Engineer: The target is GABA type A receptor-associated protein: MKFLYKEEHPFEKRRSEGEKIRKKYPDRVPVIVEKAPKARIGDLDKKKYLVPSDLTVGQFYFLIRKRIHLRAEDALFFFVNNVIPPTSATMGQLYQEHHEEDFFLYIAYSDESVYGI

The starting binder is a nanobody: QVKLEESGGGSVQAGGSLRLSCAASGHTFSDILMGWFRQVPGKEREGVARIITDVGSTWYADSVRDRFTISQDNAKNTVYLQMNSLKLEDTAIYYCTLESLFDPGGWKIIEVWGQGTQVTVSS

The predicted pose of the binder on its target:
Amino acid sequence: MKFLYKEEHPFEKRRSEGEKIRKKYPDRVPVIVEKAPKARIGDLDKKKYLVPSDLTVGQFYFLIRKRIHLRAEDALFFFVNNVIPPTSATMGQLYQEHHEEDFFLYIAYSDESVYGI
Amino acid sequence: QVKLEESGGGSVQAGGSLRLSCAASGHTFSDILMGWFRQVPGKEREGVARIITDVGSTWYADSVRDRFTISQDNAKNTVYLQMNSLKLEDTAIYYCTLESLFDPGGWKIIEVWGQGTQVTVSS
Repeated sequence: MKFLYKEEHPFEKRRSEGEKIRKKYPDRVPVIVEKAPKARIGDLDKKKYLVPSDLTVGQFYFLIRKRIHLRAEDALFFFVNNVIPPTSATMGQLYQEHHEEDFFLYIAYSDESVYGI
Repeated sequence: QVKLEESGGGSVQAGGSLRLSCAASGHTFSDILMGWFRQVPGKEREGVARIITDVGSTWYADSVRDRFTISQDNAKNTVYLQMNSLKLEDTAIYYCTLESLFDPGGWKIIEVWGQGTQVTVSS
């Protein structure tokens, strides 16, 4: 999946930063959230999140819905490594399974159930 | 500057109830996590309950699940911790906390702690 954060920040700088964040905030996970390509949905004004590891994916989902001002009937899907994560997982479990070598978890969001459409 | 003021602590017999309150003042941002930590002298602080304000999503430590309830009154900028069926091991200093969920720069959290309120459970 393509993320502007990776294009704007070199890998070694991201890795150094992610390592510091994890040491400073061991009960939190650093997450980058960006809109999927071609998605027809509102923009986030902030893409960097430092979330409690015991927060569920479903709870984070509701947070993002509110920040992009979605109505109850509007669709929202998260993608991690091109897969929709289960809402019952914790952000800590998702991070453990899917964090990149720079120590960040990358999440794309879309109004479509398939990434990139 | 955000300030937190706890109240409602005190002494109660085991099996009893207390309600803690935490009033926030000076804060102006959304997407915050408010909650309660507790500390027994000589031990590390532990999370008790947390709520994402405006969304209403809650979390509880396993040791207090089904006995404690966190709630909010946004009109008063206040969160509450209703503590039922109190046990001796619930004796601690309870701290209200307020934390931001995101940091737009420098990967810093806004984190504020109250002064703490004592809860003592006796047999």

Where do they meet?

Analyst: Numbering runs sequentially along each chain, not by an antibody scheme. The nanobody's CDR3 lies across a hydrophobic patch including target Ile21, Pro30, Leu50 and Phe104, and extends toward Pro52 and Leu63. CDR1 and CDR2 meet the helix bearing target Gln59 through Arg67, and charged residues line the rim. Nothing here is measured: all structures and binding effects are model predictions.

Engineer: Each trial alters the best design so far, the parent. What does I109L in CDR3 do?

Analyst: Computed binding is essentially unchanged, so the parent stays. Like isoleucine, leucine rests against target Tyr25, Arg28 and Leu50 and hydrogen-bonds to Tyr25 through the backbone.

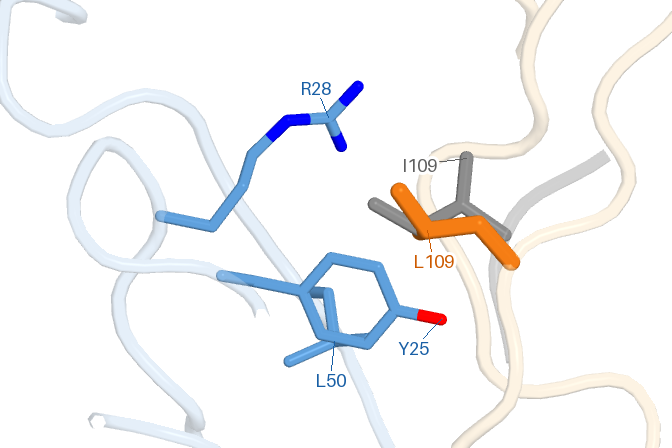
I109L beside target Tyr25, Arg28 and Leu50, with the old side chain gray, the new one orange and target residues blue. These views use one predicted model apiece and draw its polar contacts as dashes; the text follows the consensus of the predictions, so the two can differ.

Engineer: And D103S, also in CDR3?

Analyst: Computed binding goes up, and this becomes the parent. The aspartate only grazes target Lys48, whereas serine gains a backbone hydrogen bond with Lys46. Binder Leu101 also trades its backbone bond with target Leu50 for one with Arg28. A small, neutral residue may let the loop settle better.

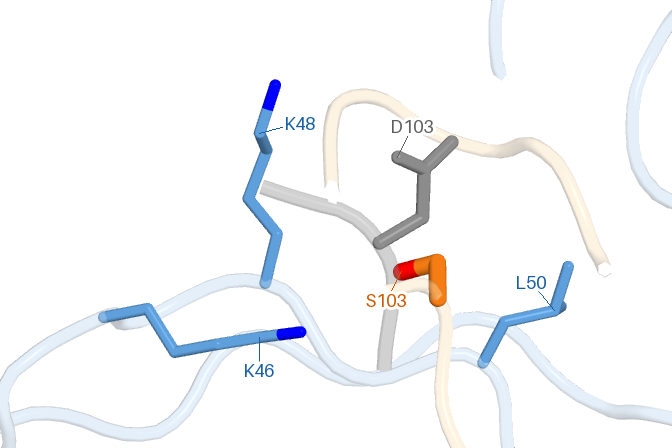
D103S with target Lys46, Lys48 and Leu50.

Engineer: What about L101I in that loop?

Analyst: It is predicted to impair binding. Leucine contacts target Pro52 and Leu63 and makes that backbone bond to Arg28; isoleucine keeps only Leu63. Branching nearer the backbone probably fits this hydrophobic spot less well.

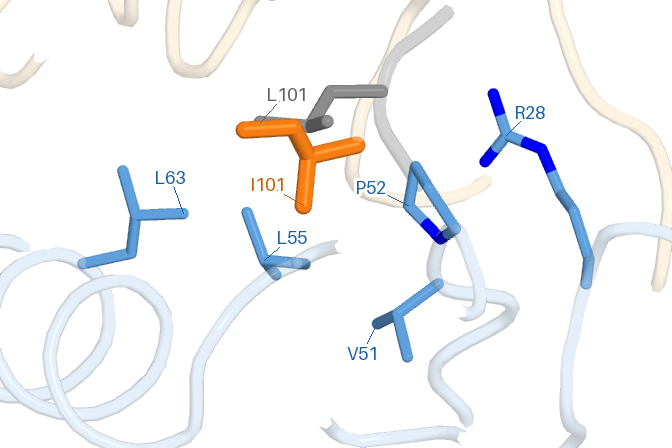
L101I with target Arg28, Val51, Pro52, Leu55 and Leu63.

Engineer: How does W107F in CDR3 fare?

Analyst: Computed binding goes down sharply. Tryptophan nestles among target Ile21, Pro30, Ile32, Lys48, Tyr49, Leu50 and Phe104 and hydrogen-bonds to Glu17. Phenylalanine has no ring NH to donate that bond, and it loses Ile32 and Tyr49. The pocket seems to need the larger indole ring.

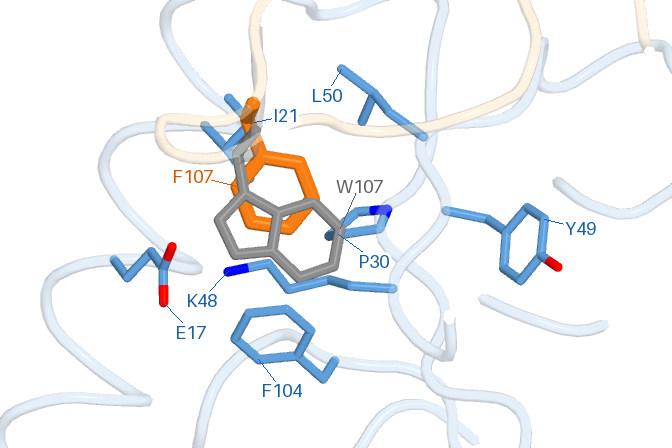
W107F with target Glu17, Ile21, Pro30, Lys48, Tyr49, Leu50 and Phe104.

Engineer: And I109L on the parent carrying Ser103?

Analyst: This time it underperforms in silico. Leucine again retains the contacts with target Tyr25, Arg28 and Leu50, so they do not explain the decline.

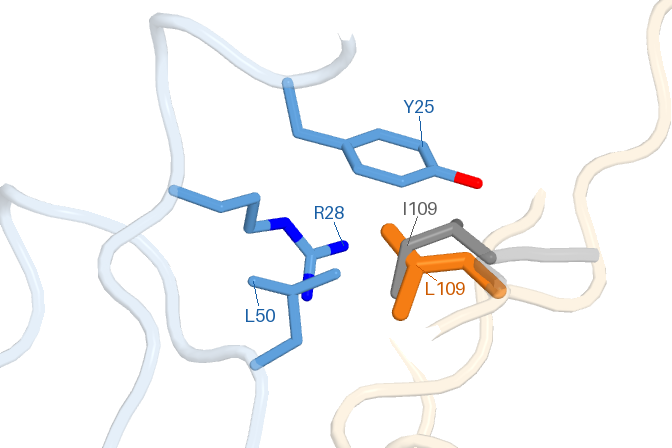
I109L with target Tyr25, Arg28 and Leu50.

Engineer: What happens with S103E?

Analyst: The calculation disfavors it. Glutamate loses the backbone bond with target Lys46 and merely brushes that lysine and Lys48. Neither acid tried here forms a salt bridge, so each may pay for shedding water without gaining a partner.

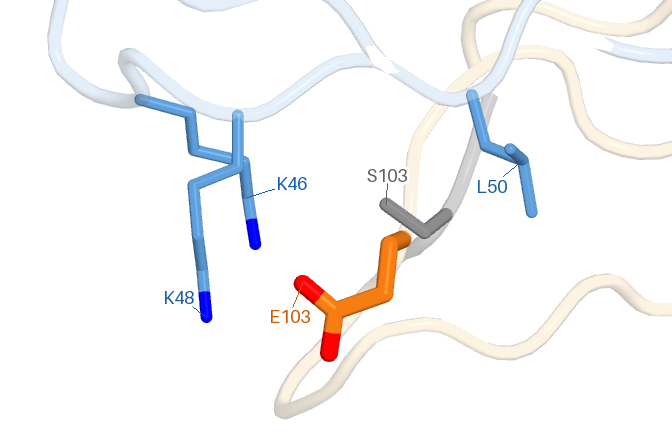
S103E with target Lys46, Lys48 and Leu50.

Engineer: In CDR1, what does L33G do?

Analyst: Computed binding goes down. Leucine lightly touches target Arg28 and Pro52, while glycine makes no lasting contact. Binder Ser100 and Leu101 also lose their backbone bonds to Arg28, suggesting that this side chain helps support CDR3.

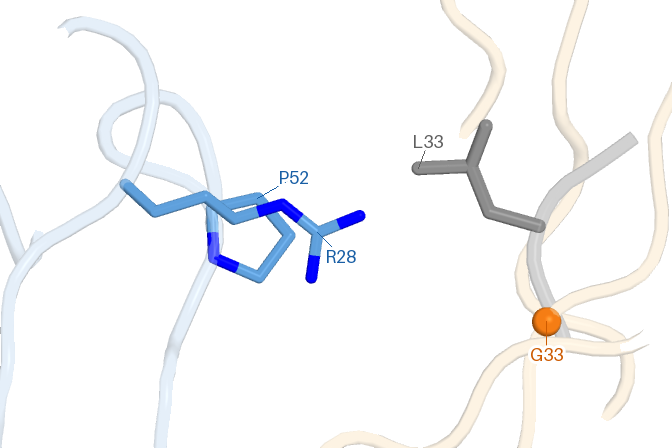
L33G with target Arg28 and Pro52.

Engineer: And L33E?

Analyst: It is strongly disfavored by the calculation. Glutamate gives up leucine's light contacts without pairing with target Arg28, and binder Ser103 loses its bond to target Lys46. A charge probably sits poorly in a place suited to a hydrophobic side chain.

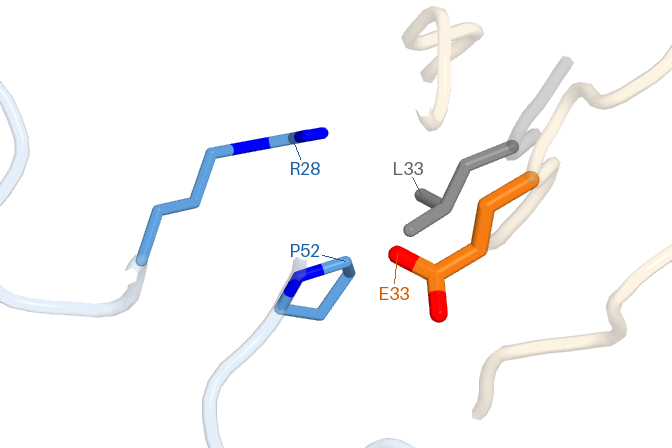
L33E with target Arg28 and Pro52.

Engineer: How about E99D in CDR3?

Analyst: That is predicted to impair binding greatly. Both acids form a salt bridge with target Arg28, but with aspartate, binder Ser100 loses its backbone bond to that arginine, and CDR2 contacts with target Gln59 and Leu63 shift. The shorter side chain may hold the bridge only by displacing its neighbors.

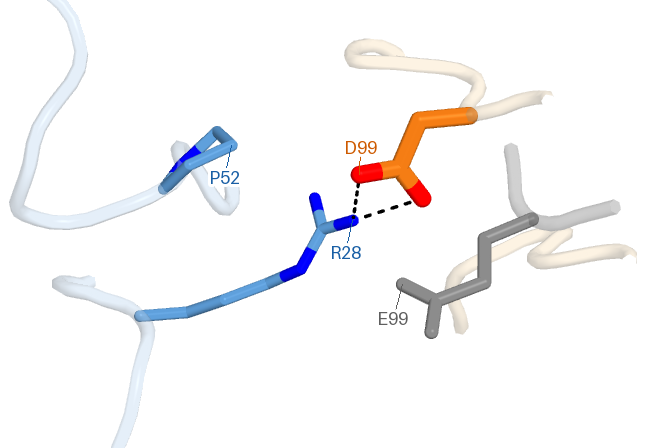
E99D with target Arg28 and Pro52.

Engineer: What comes of L101Y?

Analyst: It underperforms the parent in silico. Tyrosine keeps target Leu63 but loses Pro52 and the Arg28 backbone bond, while binder Phe102 leaves target Val51. The ring seems ill-shaped for leucine's space.

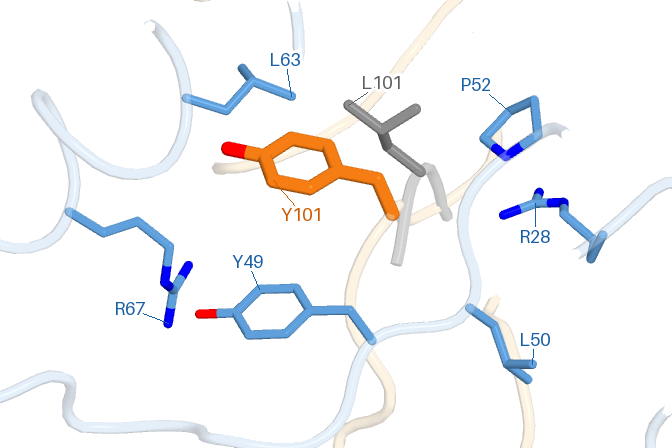
L101Y with target Arg28, Tyr49, Leu50, Pro52, Leu63 and Arg67.

Engineer: And L101Q?

Analyst: Computed binding goes down steeply. The model cannot place this binder reliably, so the new contacts are unknown. A polar amide is plausibly a poor substitute for leucine between target Pro52 and Leu63.

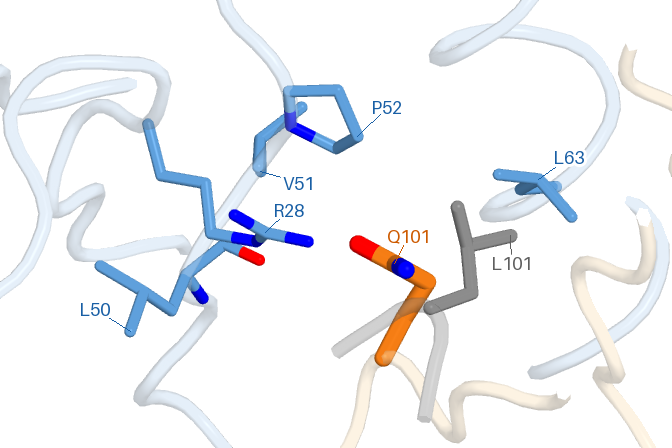
L101Q with target Arg28, Leu50, Val51, Pro52 and Leu63.

Engineer: In CDR2, how does I52N do?

Analyst: The calculation disfavors it heavily. Isoleucine only skims target Leu55, and asparagine holds no contact. However, binder Val55 loses target Phe62 and Leu63, and binder Ser57 loses its hydrogen bond to target Gln59. The isoleucine may brace CDR2 against the helix.

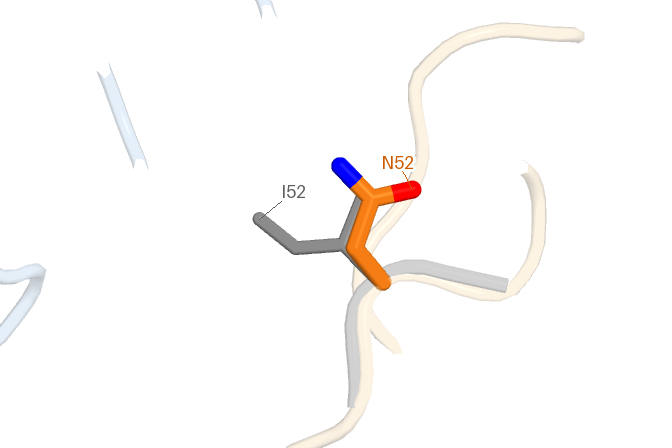
I52N, with the old binder laid onto the new pose and no target residue close enough to be drawn.

Engineer: What about L101R?

Analyst: It underperforms by a wide margin in silico, and no dependable binding geometry emerges. Arginine would bring a positive charge into leucine's hydrophobic spot near target Arg28, which is likely costly.

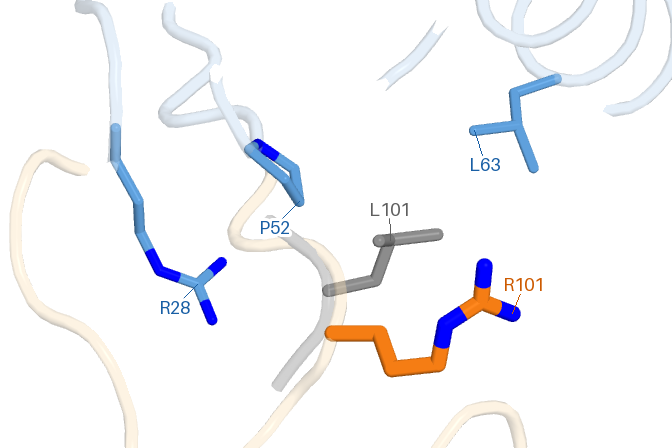
L101R with target Arg28, Pro52 and Leu63.

Engineer: And D31A in CDR1?

Analyst: The change is predicted to impair binding. Aspartate forms a salt bridge with target Arg67; alanine cannot, and touches Leu63 instead. Binder Asp54 also loses its bridge to target Lys66. This basic end of the helix appears to prefer acidic partners.

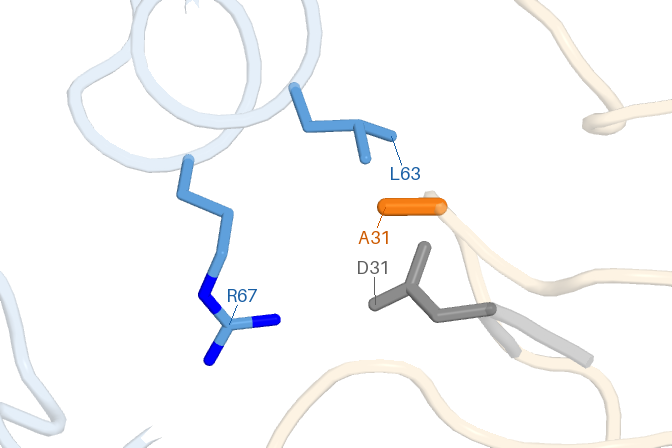
D31A with target Leu63 and Arg67.

Engineer: What does L33I do?

Analyst: It outperforms in silico and becomes the parent. Isoleucine touches target Arg28 and Pro52 as lightly as leucine does, and binder Phe102 loses contact with target Arg67, so the contacts do not explain the gain. Better support for the binder's own loops is one possibility.

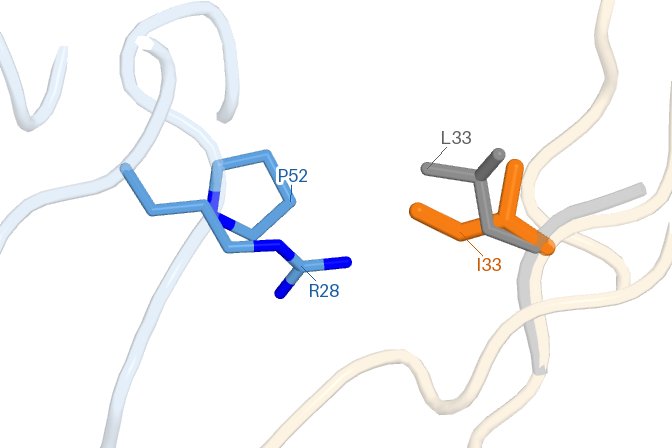
L33I with target Arg28 and Pro52.

Engineer: And L101I with Ile33 in place?

Analyst: Computed binding goes down markedly. The backbone bond to target Arg28 survives this time, as does the Leu63 contact. As in the earlier L101I trial, though, the Pro52 contact disappears and binder Ile109 loses its bond to target Tyr25, again pointing to a mismatch in shape.

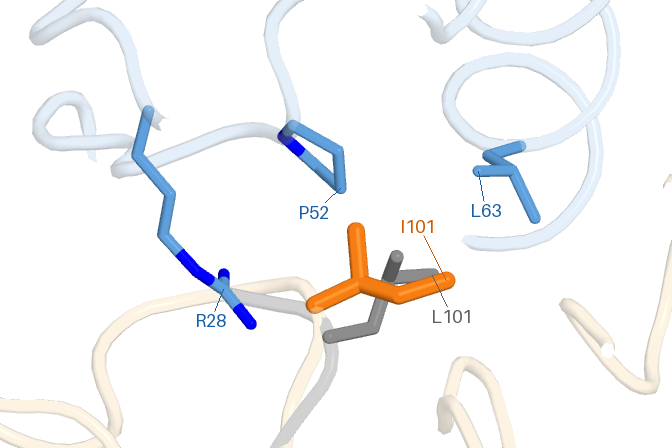
L101I with target Arg28, Pro52 and Leu63.

Engineer: How does R50H in CDR2 fare?

Analyst: It is predicted to impair binding severely, and the binder's position becomes uncertain. The arginine forms a salt bridge with target Asp54. Histidine, shorter and mostly neutral, probably cannot replace it.

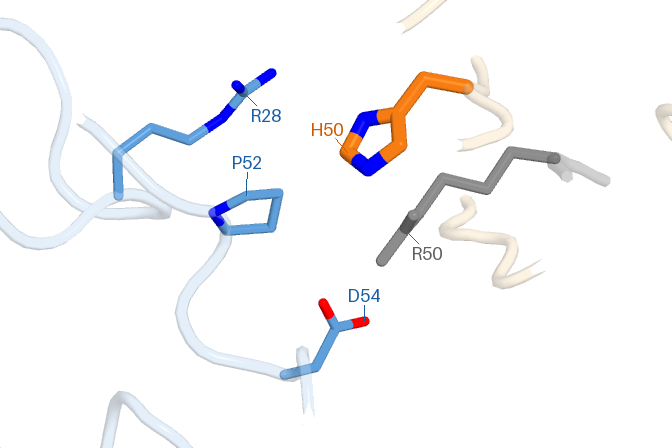
R50H with target Arg28, Pro52 and Asp54.

Engineer: Which design comes out best overall?

Analyst: The one carrying D103S and L33I. Its predicted binding is far better than the start's, with moderate confidence in the modelled interface. Its sequence is: QVKLEESGGGSVQAGGSLRLSCAASGHTFSDIIMGWFRQVPGKEREGVARIITDVGSTWYADSVRDRFTISQDNAKNTVYLQMNSLKLEDTAIYYCTLESLFSPGGWKIIEVWGQGTQVTVSS

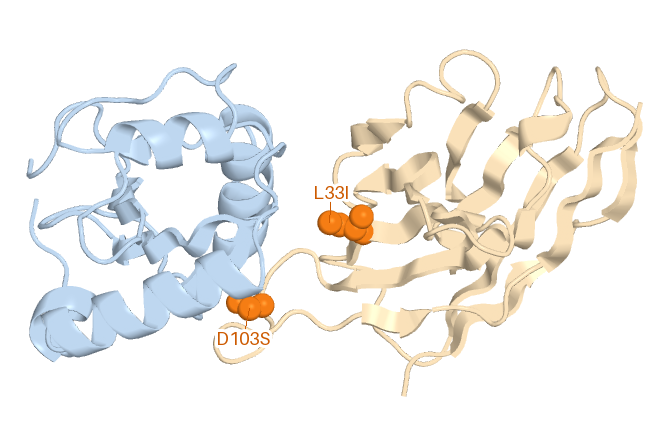
The final complex, with the target pale blue, the binder pale orange and side chains that differ from the start as orange spheres.

Engineer: So what does this target want from a binder?

Analyst: The predictions favor hydrophobic anchors of the proper shape in CDR3: tryptophan at 107, filling the pocket and bonding to target Glu17, and leucine at 101, between target Pro52 and Leu63. Binder Phe102 and Ile109 extend that surface, although Phe102 is untested.

Around the rim, they favor charges that reach a partner: binder Glu99 with target Arg28, binder Asp31 with target Arg67, and binder Arg50 with target Asp54. They also prefer small, neutral serine at binder position 103, and isoleucine at 33 and 52, where direct contact is minimal.

The calculation argues against shrinking the tryptophan, reshaping Leu101 or making it polar, and shortening or neutralizing the salt-bridging residues. It also disfavors glycine or glutamate at 33, asparagine at 52, and acids at 103, even with target lysines close by.